# Nanobody side chains at a dynein light chain interface

Target, a dynein light chain from leotiomyceta (possibly a single domain): MASEKSDTHKQEAQIKSADMSEEMQQEAIEVATMAMEQFTIEKDIAQYIKKEFDSRKGATWHCIVGRNFGSFVTHETKHFIYFYLGHCAILLFKTQ

Starting nanobody (VHH): EVQLVESGGGLVQAGGSLRLSCVASGIILEREVIAWYRQPPGNERDWVATIIRQYTLYADSVKGRFTVSRDNAKNTLYLQMNSLEPEDTATYYCWDRFKKIWGQGTLVTVSS

Backbone model:
């Protein structure tokens, strides 16, 4: 039997908590993926994501990137997501 | 010229499976943000699944039943749909977010 061809690049983004539209969740993962392709330092990744969301969606966004952290924040309704891409935990939310 | 062409739709009994294909030309799918959407009769298009590089994301309604994948050599996106239910009846489209291009769609009808 011929071997089955498949795309082996399957890694599900893990949304741990979200108060955010599905379209915006997709955009958060897109922007985070682009940040991680360009930067390795967590602060630089967070800065890229925050600036991109401010530009696209208006101020004021906040982003934290790390591996293992606790958080508790107040955010604007429908503007909060906490997710993992690989081992990278990403918190992204809007205030005001 | 960029084109996305869906295929693999048809009539299937509830509980059955189908695999949809989206063949791309004029772009390299691996470098794009590509999604599957579906439009049930008389309703708006709903997001189904997205693939961005190695990452996948699914709508809650299809998690565990649908799998998106990409064959880079064939420049083709797949949607494997298992455990189909009548509520999955829709025209299925692939969408390139960067190019803002829709395919023409492929109809899936799930009968009970």
């Amino acid at each position: 039997m011929a071997s089955e061809k498949s795309d082996t690049h399957k890694q599900e983004a893990q949304i741990k908590s979200a108060d955010m539209s599905e379209e915006m969740q997709q955009e958060a993962i897109e922007v985070a993926t682009m940040a991680m392709e360009q930067f390795t330092i967590e602060k630089d990744i967070a800065q890229y994501i925050k600036k991109e969301f401010d530009s696209r969606k208006g101020a004021t966004w906040h982003c934290i990137v790390g591996r293992n952290f606790g958080s508790f924040v107040t955010h604007e309704t429908k503007h909060f997501i906490y997710f993992y891409l690989g081992h990278c935990a990403i918190l992204l939310f809007k205030t005001q | 010229e960029v084109q996305l062409v869906e295929s693999g739709g048809g009539l299937v009994q509830a509980g059955g499976s189908l695999r949809l294909s989206c063949v791309a030309s004029g772009i390299i799918l691996e470098r794009e943000v590509i999604a599957w959407y579906r439009q049930p009769p008389g309703n708006e298009r709903d997001w189904v699944a997205t693939i961005i590089r190695q990452y996948t994301l699914y709508a809650d309604s299809v998690k565990g039943r649908f799998t998106v994948s990409r064959d880079n050599a064939k420049n083709t996106l797949y949607l494997q749909m298992n455990s189909l239910e009548p509520e999955d009846t829709a025209t299925y489209y692939c969408w390139d977010r960067f190019k803002k291009i829709w395919g023409q769609g492929t109809l899936v009808t799930v009968s009970s």

The site combines a glutamate-rich target helix, running from Glu22 to Glu37, with an N-terminal loop that includes Gln11 and Ala13, and the strand residues Ile15 and Leu85. The starting nanobody lays its CDR2 across both loop and helix, while CDR3 and part of the framework meet the helix. Residues are numbered sequentially along each chain, without an antibody numbering scheme.

All structures, and the effects of all swaps, are computed predictions rather than measurements. Each variant is made from, and compared with, the best design so far, called the incumbent.

## R53I

The R53I variant is predicted to bind worse than the starting design. In CDR2, Arg53 lies against target Thr33 and Glu37 and forms a salt bridge with the latter. Isoleucine keeps only the Thr33 contact, suggesting that the long, positively charged side chain matters at this end of the helix.

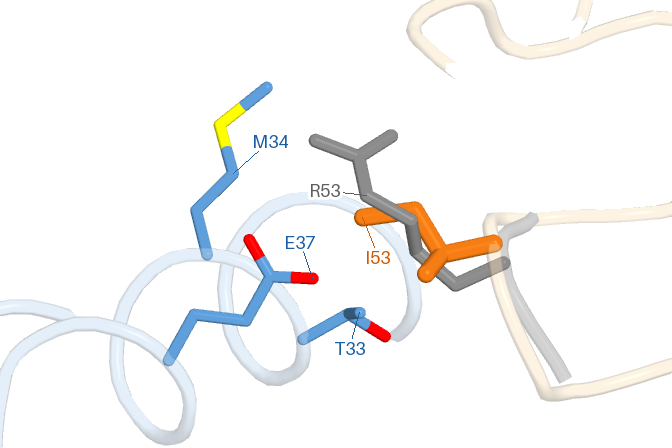
R53I near target Thr33, Met34 and Glu37, with the old side chain in gray, the new one in orange and target residues in blue. Dashes in these pictures mark polar contacts in a single prediction; the text counts only contacts that most of the models share.

## I52V and F98R

Together, I52V and F98R are expected to enhance affinity, and the variant becomes the incumbent. In CDR2, the smaller Val52 retains contact with target Glu30 and Thr33 but gives up Ile29. In CDR3, Phe98 rested on target Glu30 and Met34, whereas arginine loses Met34 and forms a salt bridge with Glu30. Elsewhere, binder Thr50 gains packing on target Gln26, and binder Leu57 leaves target Ile29. The new charge pair may help, but neither swap is tested alone.

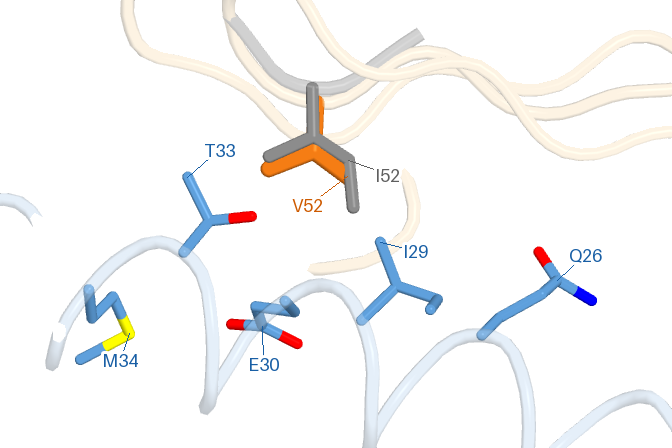
I52V with target Gln26, Ile29, Glu30, Thr33 and Met34.

## T50H

For T50H, the predicted effect is strongly negative. Thr50, in CDR2, both hydrogen-bonds to target Gln26 and packs against it. With histidine there is no reliable model of the complex, perhaps because the ring is too bulky for the space.

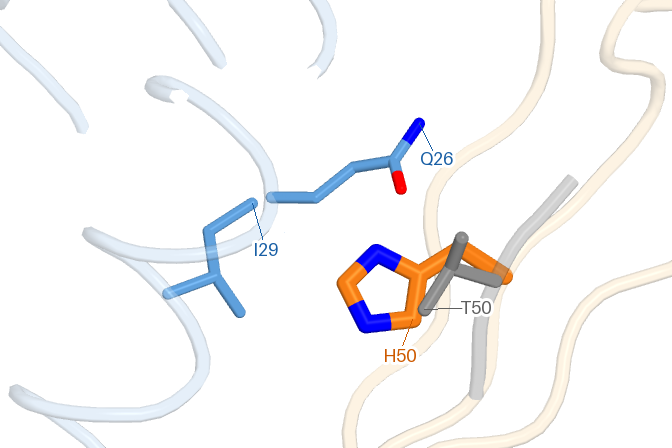
T50H beside target Gln26 and Ile29.

## A35T

The A35T swap in CDR1 is expected to reduce affinity sharply. Alanine only grazes target Gln26, and threonine adds a hydrogen bond to it, but binder Arg97 loses a salt bridge with target Glu23. The larger side chain may disturb the surrounding fit, so an added hydrogen bond need not be a net gain.

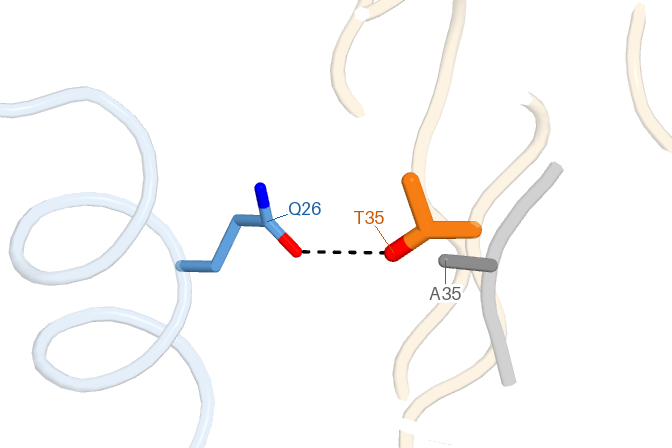
A35T beside target Gln26.

## V52Y and R53H

A variant carrying V52Y and R53H is expected to be a much weaker binder. In the incumbent, these CDR2 positions cover target Glu30, Thr33 and Glu37. The variant cannot be placed with confidence. Tyrosine may crowd the helix, and the shorter, mostly neutral histidine is a poor substitute for arginine in a salt bridge.

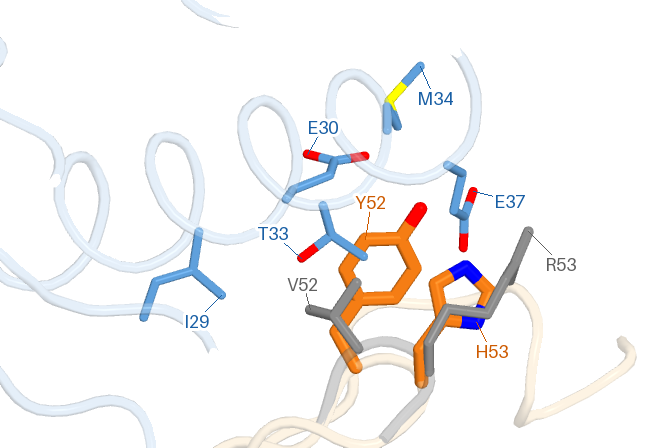
V52Y and R53H along target Ile29, Glu30, Thr33, Met34 and Glu37.

## Q54N, Y55L, T56I and R98K

With Q54N, Y55L, T56I and R98K, the nanobody is predicted to bind far worse. In the incumbent, Gln54 and Thr56 both make backbone hydrogen bonds with target Gln11, and Thr56 also with Ala13. Between them, Tyr55 rests on target Gln11, Thr33 and Leu85, while Arg98 pairs with target Glu30. No dependable complex emerges. Losing the aromatic ring is one plausible cause, though the four swaps cannot be separated.

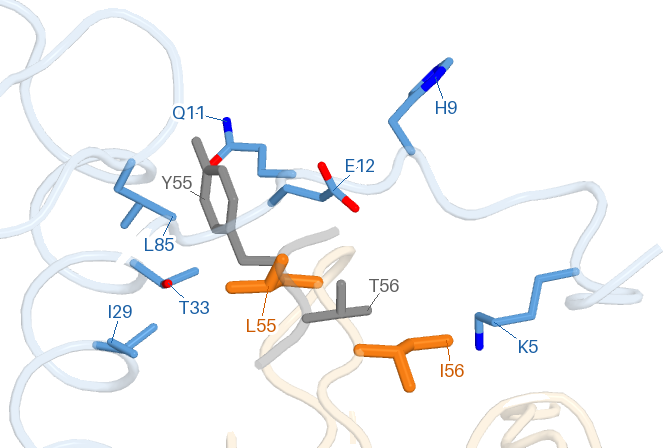
Y55L and T56I among target residues including Gln11, Glu12, Thr33 and Leu85.

## I51T, R53E, Y55P and L57A

The predicted effect of I51T, R53E, Y55P and L57A, all in CDR2, is large and negative, and the binding geometry is unresolved. Ile51 has no persistent target contact, but the other three do. Glutamate brings a like charge toward target Glu37, proline removes the tyrosine ring and constrains the backbone, and alanine lacks the reach of Leu57 toward target Ile15, Gln25 and Gln26. Any of these could contribute.

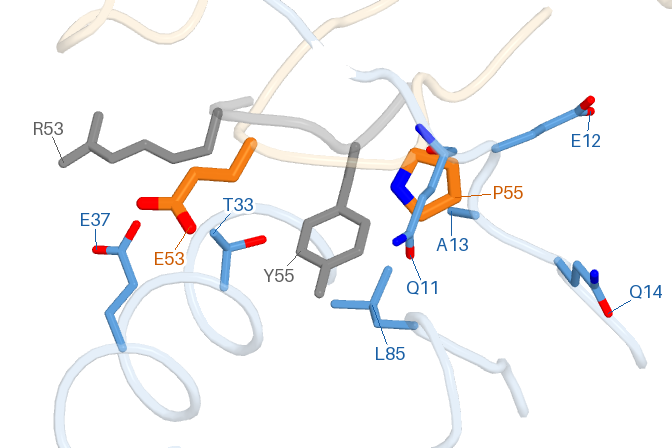
R53E and Y55P laid onto the incumbent's pose, with target residues including Gln11, Thr33, Glu37 and Leu85.

## Q54F and Y55K

Combining Q54F with Y55K is expected to reduce affinity. The nanobody adopts a different pose, in which Phe54 has no lasting target contact and the backbone bond to target Gln11 is gone. Lys55 touches target Ile15 and hydrogen-bonds to Gln25, away from the patch that tyrosine occupied. The original residues may therefore help fix the position of CDR2.

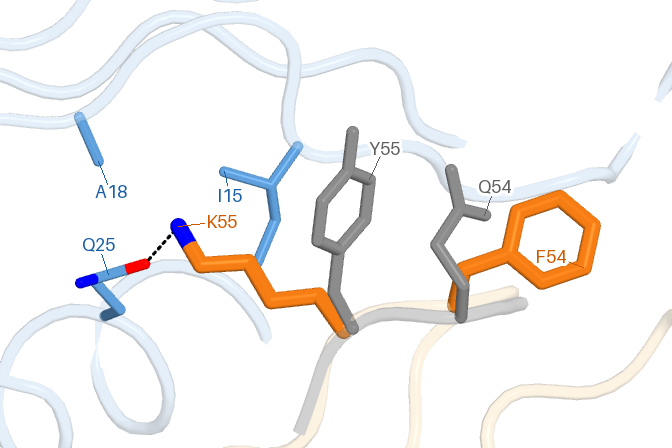
Y55K and Q54F near target Ile15, Ala18 and Gln25, with the old binder laid onto the new pose.

## R31N, R53N, T56I and R98L

The variant with R31N, R53N, T56I and R98L is predicted to bind much worse. Position 31, in CDR1, makes no stable target contact before or after, and Ile56 preserves the backbone bonds to target Gln11 and Ala13. Asn53 offers target Glu37 a hydrogen bond in place of a salt bridge, while Leu98 only brushes target Glu30. Two charge pairs thus disappear, and the loss at position 53 echoes R53I.

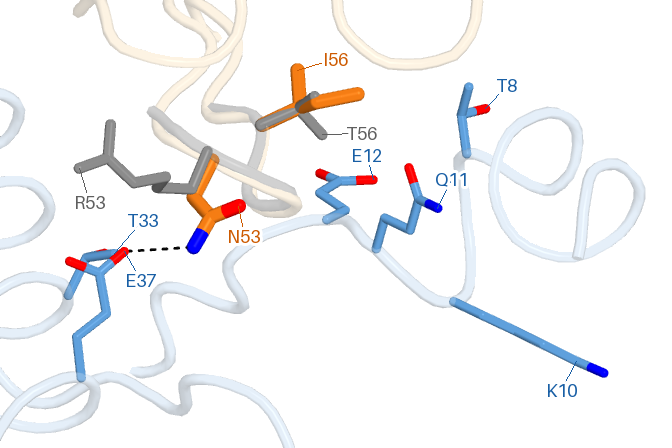
T56I and R53N with target residues including Lys10, Gln11, Glu12, Thr33 and Glu37.

## T56Y, Y58L, A59H and R98L

The combination of T56Y, Y58L, A59H and R98L is expected to be a stronger binder, and all four swaps carry forward. Tyr56 keeps the backbone bonds and adds packing on target Lys10, Gln11 and Glu12. His59 hydrogen-bonds to target Glu22, where alanine made no steady contact.

Against these gains, Leu58 has much less contact with target Glu12 than tyrosine did, binder Leu57 leaves target Gln26, and Leu98 gives up the salt bridge with target Glu30. That bridge is evidently dispensable here. The new CDR2 contacts may compensate, although no single swap can be credited.

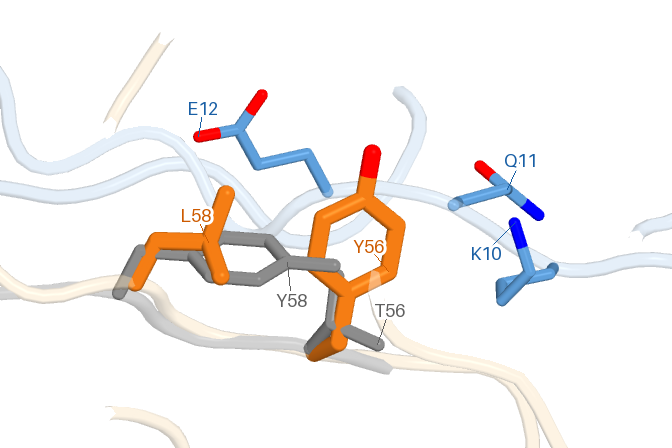
T56Y and Y58L beside target Lys10, Gln11 and Glu12.

## R53P and Y56A

Introducing R53P and Y56A is expected to reduce affinity greatly, and it yields no trustworthy pose. In the incumbent, Arg53 spans target Thr33, Met34 and Glu37, and Tyr56 covers the target loop from Lys10 to Glu12. The swaps remove both large side chains, and proline may also distort CDR2.

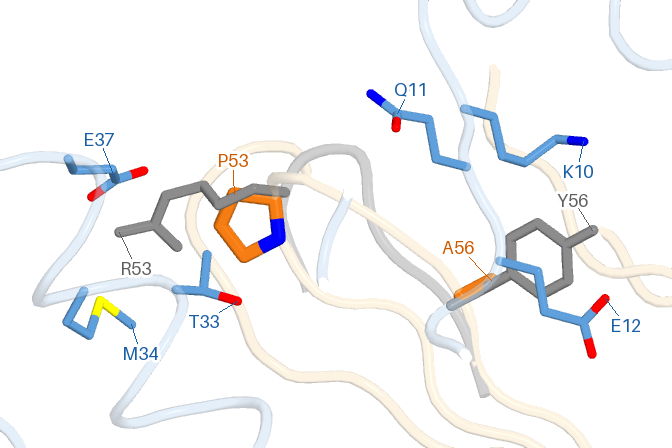
R53P and Y56A laid onto the incumbent's pose, with target Lys10, Gln11, Glu12, Thr33, Met34 and Glu37.

## V52I and Y56T

Restoring two starting residues through V52I and Y56T has a strongly negative predicted effect. Ile52 contacts target Glu30 and Thr33, where valine in the incumbent contacts only Thr33. Thr56 retains the backbone bonds but loses the packing on target Lys10, Gln11 and Glu12, and binder Arg97 parts from target Glu27. The result is consistent with a useful role for the Tyr56 ring, but the change at position 52 may share responsibility.

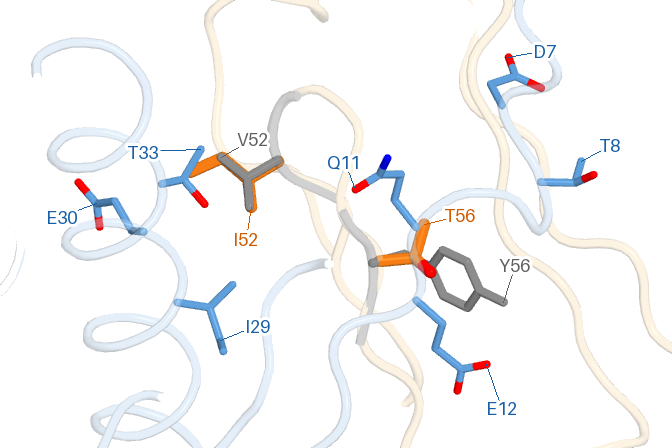
Y56T and V52I with target residues including Gln11, Glu12, Ile29, Glu30 and Thr33.

## Q54Y, Y55Q, L58S and R97Y

With Q54Y, Y55Q, L58S and R97Y, the design is expected to be a far weaker binder, and its placement is uncertain. Leu58 hardly meets the target, but Gln54 contacts target His9 and Gln11, and Tyr55 sits between the target's loop and helix. In CDR3, Arg97 forms salt bridges with target Glu23 and Glu30, despite the nearby like charge of target Arg56. Removing that arginine along with Tyr55 plausibly weakens two separate anchors.

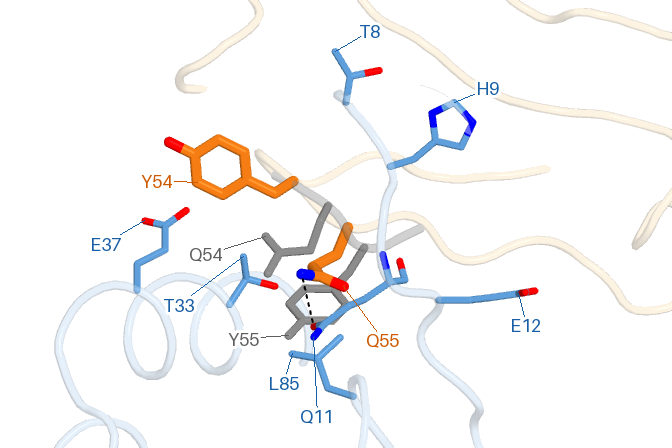
Y55Q and Q54Y among target residues including His9, Gln11, Thr33 and Leu85.

## V33I and R53Y

The pair V33I and R53Y is predicted to bind far worse. In CDR1, Ile33 packs on target Glu30 as valine does, and binder Leu57 gains contact with target Ile29. Tyr53, however, keeps only target Thr33, losing Met34 and the salt bridge with Glu37. Aromatic bulk appears not to replace the charge, although V33I may also contribute.

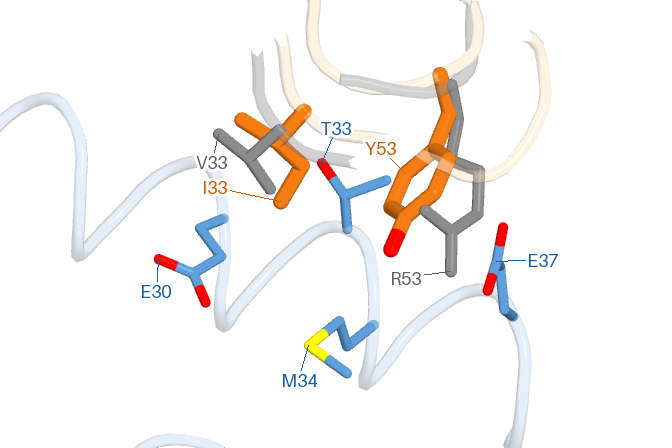
R53Y and V33I with target Glu30, Thr33, Met34 and Glu37.

## R53E

On its own, R53E is expected to reduce affinity severely. Glutamate still touches target Thr33, but it loses Met34 and turns the attraction to target Glu37 into a like-charge approach. Elsewhere, binder Ile51 gains contact with target Lys10, and binder Arg70 comes close to that same positive residue. With R53I, this is the most direct evidence that position 53 favors a positive charge.

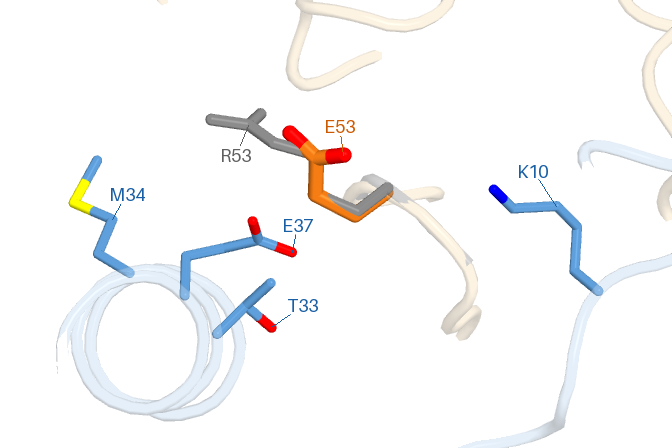
R53E with target Lys10, Thr33, Met34 and Glu37.

## I51R

For I51R, the predicted effect is positive, and the variant becomes the incumbent. Ile51, in CDR2, has no consistent target contact, whereas arginine reaches Asp7 in the target's N-terminal loop and forms a salt bridge. Framework Asp71 of the binder also gains contact with target Ser3. The benefit probably comes from pairing an otherwise idle position with an accessible negative charge.

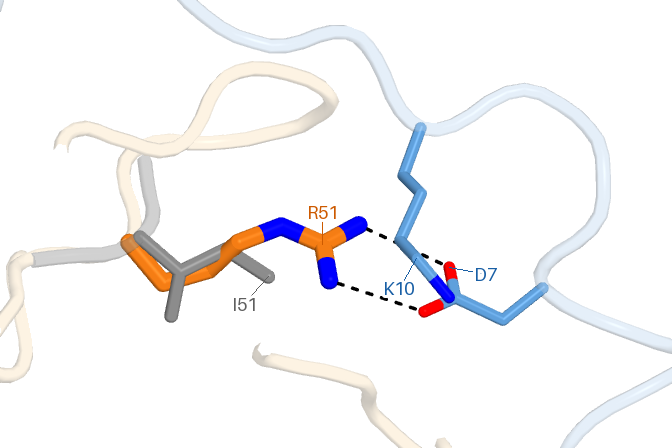
I51R beside target Asp7 and Lys10.

## R51Y and R97I

The variant bearing R51Y and R97I is predicted to bind much worse. Tyr51 packs on target Asp7 and Lys10 and hydrogen-bonds to Asp7, but cannot form a salt bridge. Ile97 keeps contact with target Gln26 while losing the bridges to Glu23 and Glu30. Binder Leu98 gains packing on target Glu30, and binder Asp71 leaves target Ser3. The added packing seems unable to offset the lost charge pairs, though each swap's share is unknown.

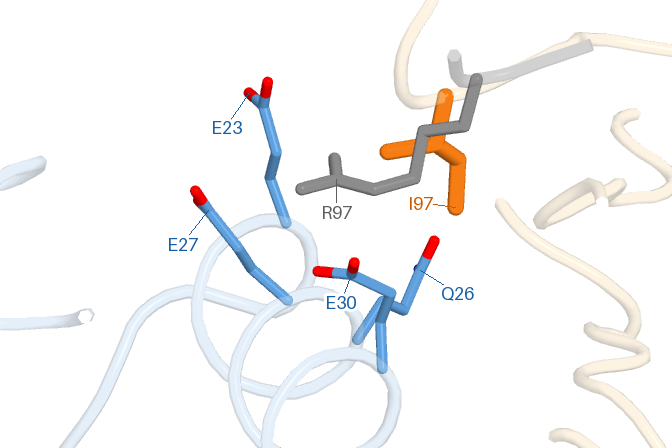
R97I with target Glu23, Gln26, Glu27 and Glu30.

## The resulting design

The best design overall is the I51R variant: EVQLVESGGGLVQAGGSLRLSCVASGIILEREVIAWYRQPPGNERDWVATRVRQYYLLHDSVKGRFTVSRDNAKNTLYLQMNSLEPEDTATYYCWDRLKKIWGQGTLVTVSS

It differs from the start by I51R, I52V, T56Y, Y58L, A59H and F98L. It is predicted to bind far better than the starting nanobody, and its interface is modelled with confidence.

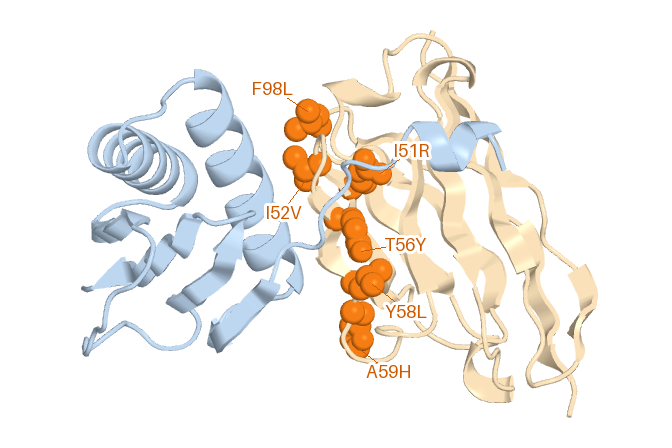
The whole final complex, with the target in pale blue, the binder in pale orange and side chains that differ from the start as orange spheres.

## What the target favors

The predictions favor arginines facing the target's acidic residues: binder Arg53 at Glu37, Arg51 at Asp7, and Arg97 between Glu23 and Glu30. Single swaps support the first two, while the case for Arg97 rests on combined changes. Charge is not needed everywhere, since binder position 98 accommodates leucine.

They also favor a CDR2 that holds its backbone against target Gln11 and Ala13. Binder Tyr55 packs on target Gln11, Thr33 and Leu85, and Tyr56 covers target Lys10 to Glu12, although neither ring is tested alone. Binder Val52 against the helix, Leu57 on target Ile15 and His59 at target Glu22 accompany this arrangement. Near target Gln26, the small binder residues Thr50 and Ala35 are preferred.

The changes to avoid, on these predictions, are neutral or acidic replacements for binder Arg53, added bulk near target Gln26, and combinations that remove the CDR2 tyrosines or Arg97.